The target was the bacterial transcriptional repressor HspR.

Target sequence: MNEEKHRPRYVIHIAAELVGVKTHTLRYYERSGLVKPQRSPGNIRLYSEDDLETLRRVRNLMDDLGVNMAGVEVINNMLEKMTEMAREVDRLHAELRRLQQE

Starting minibinder sequence: SIGVIKRAIKIYLAVPKIFELLLALAAAQAASRSGSKDKKKKGKKRMKELKKSIKKRKKALKKMYDKEKDKANKALAKKYLAIIDSVLAFIAQ

Modelled complex:
Amino acid sequence: MNEEKHRPRYVIHIAAELVGVKTHTLRYYERSGLVKPQRSPGNIRLYSEDDLETLRRVRNLMDDLGVNMAGVEVINNMLEKMTEMAREVDRLHAELRRLQQE
Amino acid sequence: SIGVIKRAIKIYLAVPKIFELLLALAAAQAASRSGSKDKKKKGKKRMKELKKSIKKRKKALKKMYDKEKDKANKALAKKYLAIIDSVLAFIAQ
């Protein structure tokens, strides 16, 4: 995992410009649980490169879906499940390899 | 136990393509509602193709569920079938 992708770097105005949305859209995404930017000591949102990648993915999917709030929840749930599935497949492959070596 | 693990992997691997197709179906539905006549026609044609693909893959997952003897694997297949149905219902509204 690249540590530089997780480093908080961008204040909300710069992050919004880099993603191609308005700042209120980023606040909406945060309230909806789609991104959790870190906070500086002054309680200022700081977005990492990993956050920006997540936001661009969400923006593209939402543009394709024409989503309201219910659609945001469906997309978020599906993305969480895909991440869970990938982890479980990796775990099961490791367990299978262990059993087959015995 | 090896067989149980292999079947669990097979169940997990059947789901991501269905989710990808569900997202594509929602996008095609949005296109079928857009103002361009060309976009509407392409969206409706794409929806029909995607529904057919989803139906086939969901049927395969349901066969895995019906045949599965392991309680945890059966619950796993049931869980993802329920999620797929919920997303289909959302798209259909």

All structures, and all judgements of whether an edit strengthened, weakened or preserved binding, were computed rather than measured.

## Round 1: F90L

The first edit examined was F90L, and predicted binding worsened. In the binder's third helix, F90 had rested against target A70, G71 and V74, and the smaller leucine lost A70. Elsewhere, binder R33 gained a hydrogen bond to the backbone of target D64, while binder Y80 and I83 reached target K81 and M78, respectively. These gains apparently did not compensate, and the starting design remained the reference.

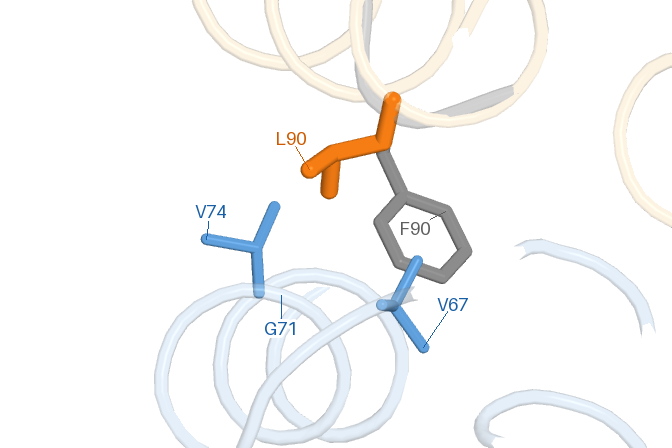
F90L near target V67, G71 and V74, with the old binder superposed on the new pose, the old side chain gray, the new one orange and target residues blue. Each close-up shows one of several predicted models, with close polar atoms joined by dashes; the discussion ignores those that don't recur across predictions.

## Round 2: K6W+A26G

K6W+A26G amounted to a predicted setback. In the binder's first helix, K6 had contacted target L96 and A26 target L65, but the variant could not be placed reliably on the target. Tryptophan's bulk or glycine's tendency to destabilize helices may have contributed, although their effects could not be separated. Neither edit was kept.

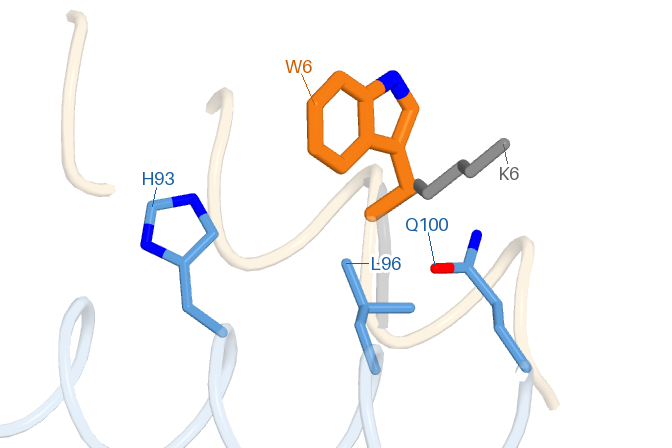
K6W beside target H93, L96 and Q100.

## Round 3: I9M+L22Y

The prediction classed I9M+L22Y as affinity-reducing. Both positions lay in the binder's first helix, I9 against target L92 and H93, and L22 against target M78. Branched aliphatic side chains gave way to a flexible methionine and a larger, partly polar tyrosine. No dependable model of the complex emerged to show which mattered, and the reference was unchanged.

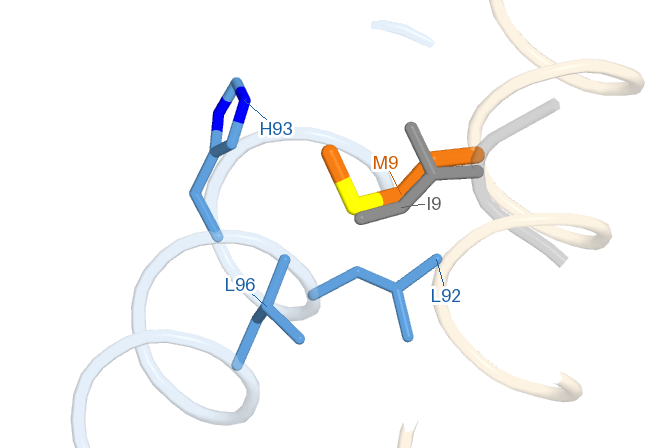
I9M with target L92, H93 and L96.

## Round 4: A27I+I83E

The A27I+I83E variant gained predicted affinity. In the binder's first helix, A27 had lain against target D64, whereas isoleucine reached target L61 and L65, suitable partners for a hydrophobic side chain. In the third helix, glutamate preserved the packing of I83 against target K81 and added a salt bridge to it. Binder L23 meanwhile lost contact with target M78. Hydrophobic packing, charge pairing or both could have produced the gain, and the double variant became the reference.

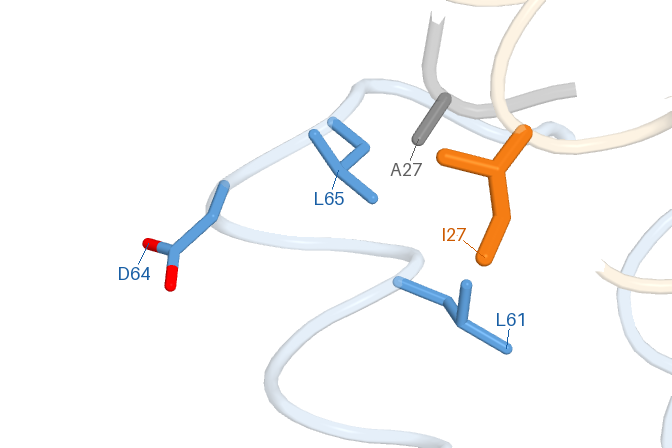
A27I beside target L61, D64 and L65.

## Round 5: V87F

With V87F, modelled binding held steady. In the reference, this third-helix valine touched target M78, and phenylalanine extended to target V74 as well. The hydrophobic surface seemed to accommodate a ring without rewarding it, so valine was retained.

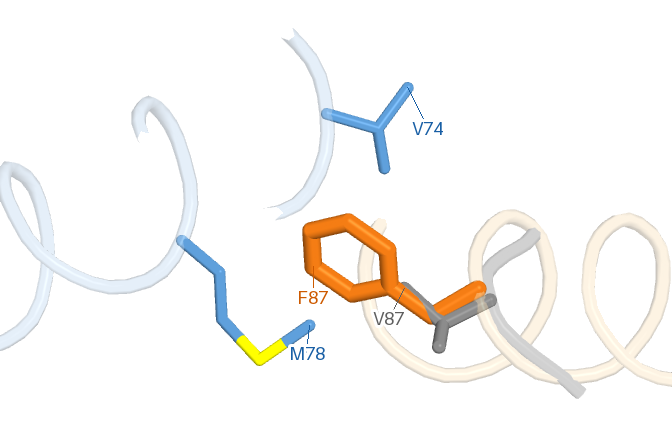
V87F with target V74 and M78, the old binder superposed on the new pose.

## Round 6: E83Q

The next edit considered was E83Q, under which predicted binding held. Glutamine, similar in size but uncharged, still lay against target K81 but gave up the salt bridge, while binder L23 recovered its contact with target M78. The charge pair therefore appeared dispensable in this setting. The reference kept E83.

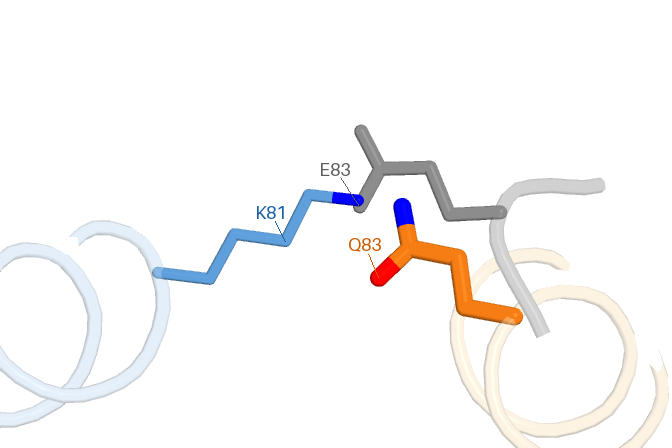
E83Q next to target K81.

## Round 7: I27K

I27K came out as a neutral change in the prediction. Isoleucine had engaged target L61 and L65, whereas lysine only grazed L65. Binder A26 gained a contact with that same leucine, which may have offset the loss. Thus each position edited in round 4 tolerated a further substitution, leaving the source of that gain unresolved. I27 stayed in the binder.

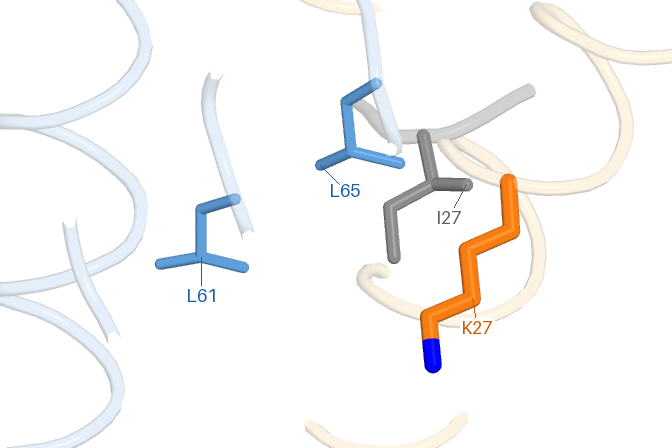
I27K near target L61 and L65.

## Round 8: F19W

F19W was computed to be affinity-reducing. Midway along the binder's first helix, F19 had sat among target M78, K81, M82 and M85. Tryptophan added a hydrogen bond to the M78 backbone but lost M85. Binder L23 gained target L79, while binder E83 lost its packing against target K81. The larger ring probably fitted this methionine-rich site less well despite its hydrogen bond, and the edit was dropped.

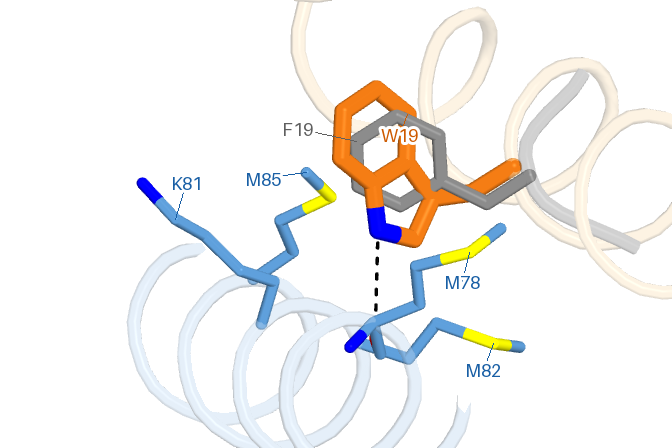
F19W among target M78, K81, M82 and M85.

## Round 9: I2L

The I2L variant kept its predicted affinity. At the beginning of the binder's first helix, leucine preserved the contacts with target L96 and L99 and added Q100. Either isomer seemed adequate to cover these leucines at the end of the interface, and the reference stood.

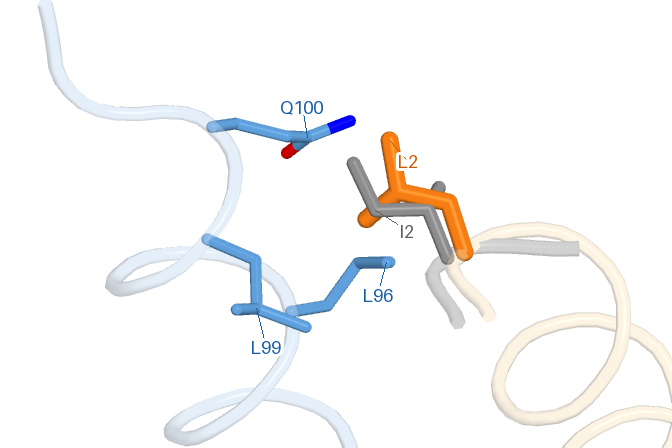
I2L alongside target L96, L99 and Q100.

## Round 10: F90L

With F90L, now made on the A27I+I83E background, predicted binding improved. Phenylalanine had covered target A70, G71 and V74, whereas leucine touched only V74, so the contacts did not explain the gain. Because the same edit had been unfavorable in round 1, its effect evidently depended on the rest of the binder. A27I+I83E+F90L became the reference.

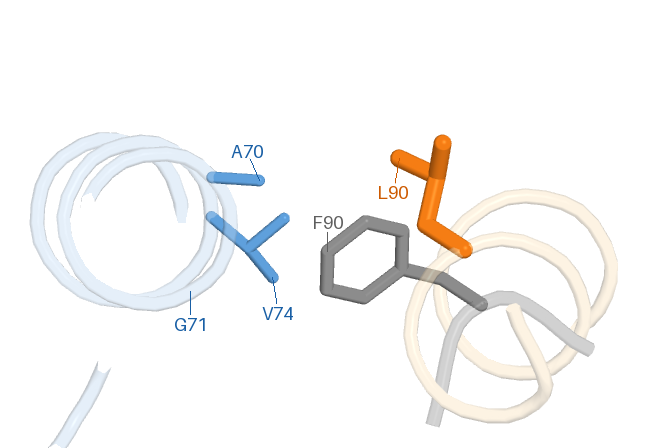
F90L beside target A70, G71 and V74.

## Round 11: K39I+Y80F

This round concerned K39I+Y80F, for which computed binding worsened. Position 39, in the binder's second helix, made no persistent target contact with either side chain. Position 80, in the third, lay against target M85 with or without its hydroxyl. Both edits removed polar groups, but the unchanged contacts offered no explanation. Neither was carried forward.

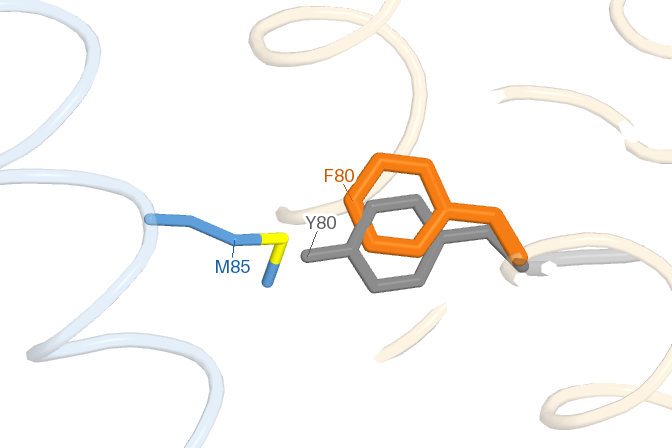
Y80F next to target M85.

## Round 12: Y12N

The predicted result of Y12N was a setback. From the binder's first helix, tyrosine had spanned target M85, E88, V89 and L92, while the short, polar asparagine reached only E88. Binder A8 picked up target L92, but presumably could not replace a broad ring lying over mostly hydrophobic residues. Tyrosine was retained.

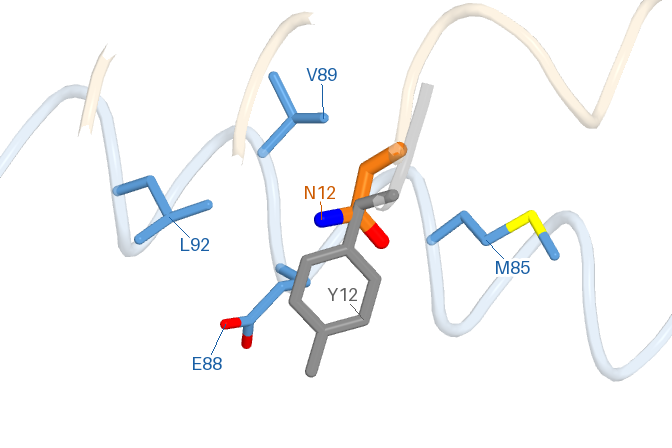
Y12N with target M85, E88, V89 and L92.

## Round 13: P16Y+R33K

P16Y+R33K was predicted to be affinity-neutral. In the binder's first helix, position 16 exchanged target M85 for M82, and position 33 lost its marginal contact with target loop residue N68. Binder L22 also parted from target M78. Trading one methionine for another may have changed little, although opposing effects of the two edits could not be excluded. The reference was unchanged.

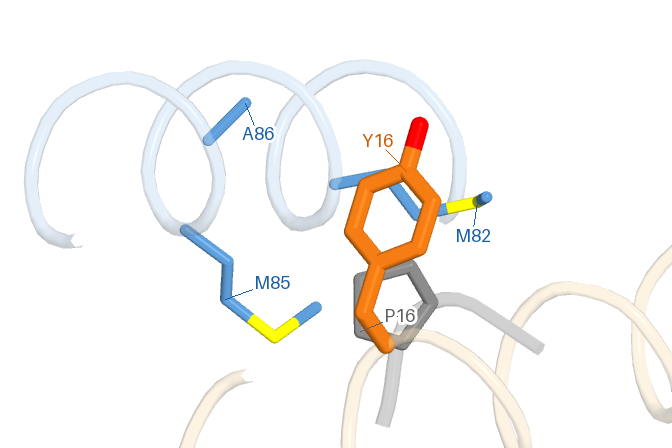
P16Y near target M82, M85 and A86.

## Round 14: L23I

The L23I variant gained affinity in the prediction. Leucine, in the binder's first helix, had contacted target I75 and M78, and isoleucine kept both while adding L79. Since the two side chains have the same size and similar hydrophobicity, the benefit probably came from shape, with branching nearer the backbone suiting this patch. L23I joined the reference.

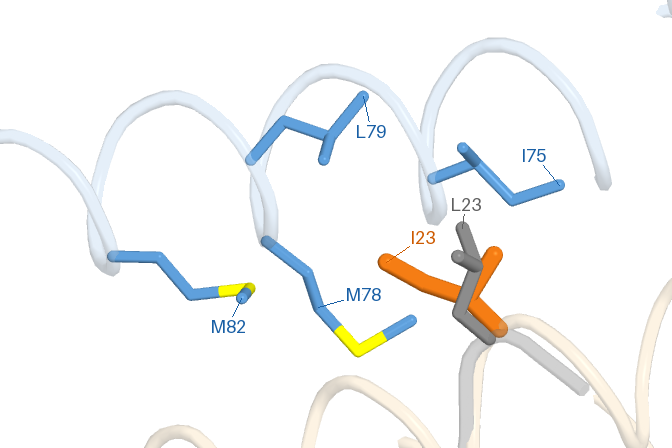
L23I among target I75, M78, L79 and M82.

## Round 15: F19L+E83N

With F19L+E83N, modelled binding weakened. Leucine at binder position 19 retained target M78 and M82 but no longer reached K81 or M85. Asparagine at binder position 83 lost the salt bridge and scarcely met target K81. Given the neutral result of E83Q, reduced packing by the smaller side chains seemed a likelier cause than lost charge alone, though neither edit was isolated. Both were discarded.

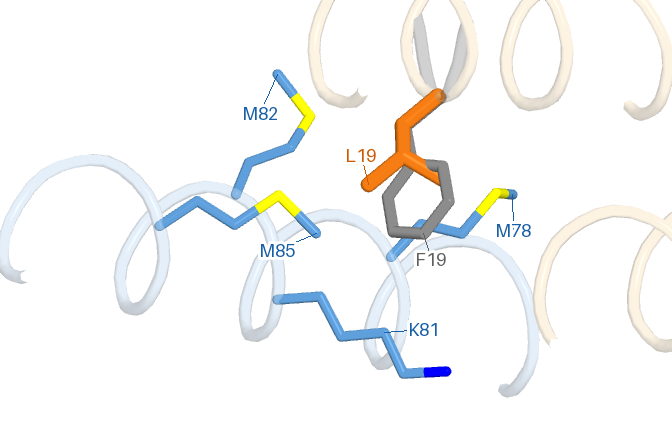
F19L with target M78, K81, M82 and M85.

## Round 16: L13I+F19Y

For L13I+F19Y, the pair examined next, predicted binding held. In the binder's first helix, isoleucine made only a glancing contact with target V89, against which L13 had packed, and the neighboring Y12 lost V89 altogether. Tyrosine at position 19 preserved the contacts with target M78, K81, M82 and M85, suggesting that this site suited a six-membered aromatic ring. The pair was not adopted.

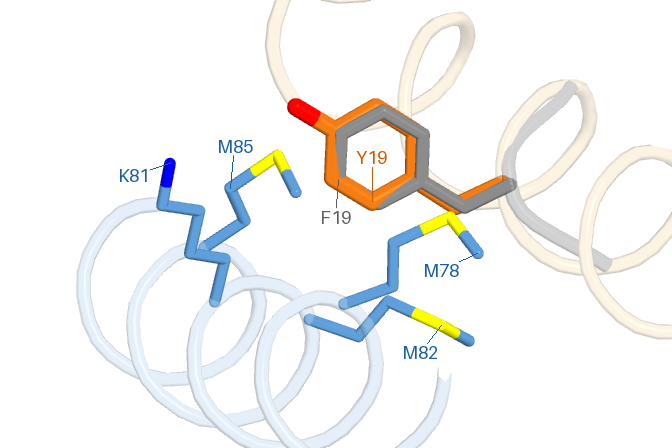
F19Y among target M78, K81, M82 and M85.

## Round 17: P16V

P16V amounted to a neutral change in computed binding. Proline had touched target M82 and M85, and valine kept only M85. Together with round 13, this suggested a tolerant binder position, where removing a proline from the helix brought no evident benefit. Proline remained.

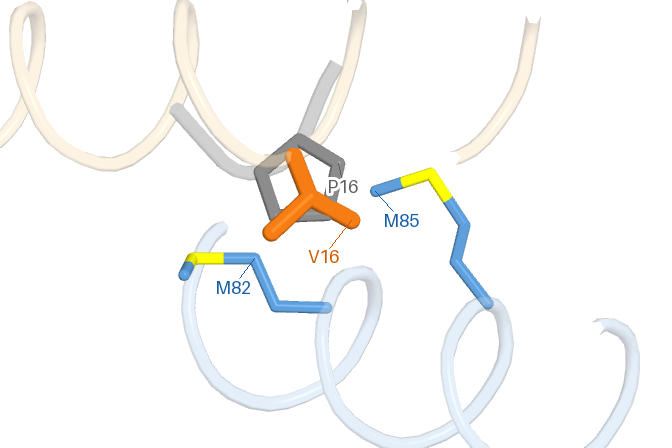
P16V beside target M82 and M85.

## Round 18: A30I

The prediction marked A30I as strongly affinity-reducing. Late in the binder's first helix, both alanine and isoleucine contacted target loop residue V67. However, binder A26 lost target I75, and binder I27 lost target L61. The bulkier side chain plausibly acted as a wedge, holding the preceding helical turn away from the target. The edit was rejected.

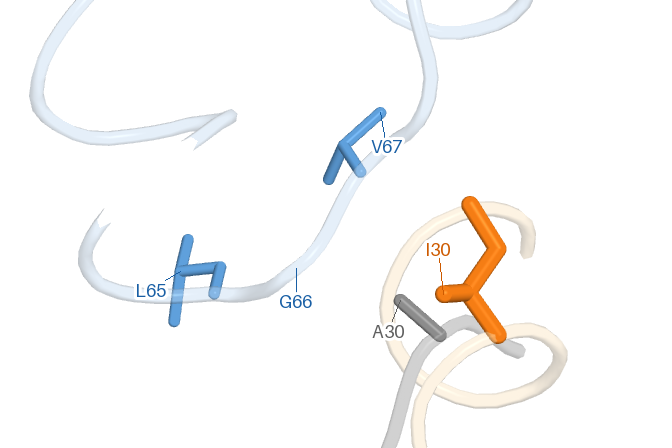
A30I near target L65, G66 and V67.

## The final design

The best design overall was L23I+A27I+I83E+F90L, the reference since round 14, which was predicted to bind far better than the start and had a confidently modelled interface.

Final sequence: SIGVIKRAIKIYLAVPKIFELLIALAIAQAASRSGSKDKKKKGKKRMKELKKSIKKRKKALKKMYDKEKDKANKALAKKYLAEIDSVLALIAQ

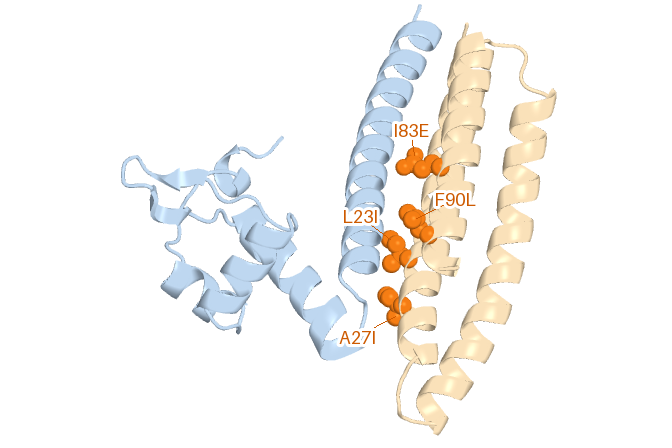
The final complex, with the target pale blue, the binder pale orange and side chains differing from the start as orange spheres.

The predictions favored a long hydrophobic face on the binder's first helix. I2, I5 and I9 covered the target stretch from L92 to L99, while Y12 and F19 spread aromatic rings across the central surface around target M85. Position 19 was best served by phenylalanine, with tyrosine tolerated in a paired edit. Isoleucine was preferred at binder position 23, against target I75, M78 and L79, and a small alanine at 30, against target V67.

On the binder's third helix, glutamate or glutamine at 83 suited target K81, valine or phenylalanine served at 87, and leucine at 90 was favored only once A27I+I83E was present. Binder positions 2, 16 and 27 accepted the alternatives tried. The predictions disfavored a short polar residue at 12, tryptophan at 19 and, most strongly, added bulk at 30.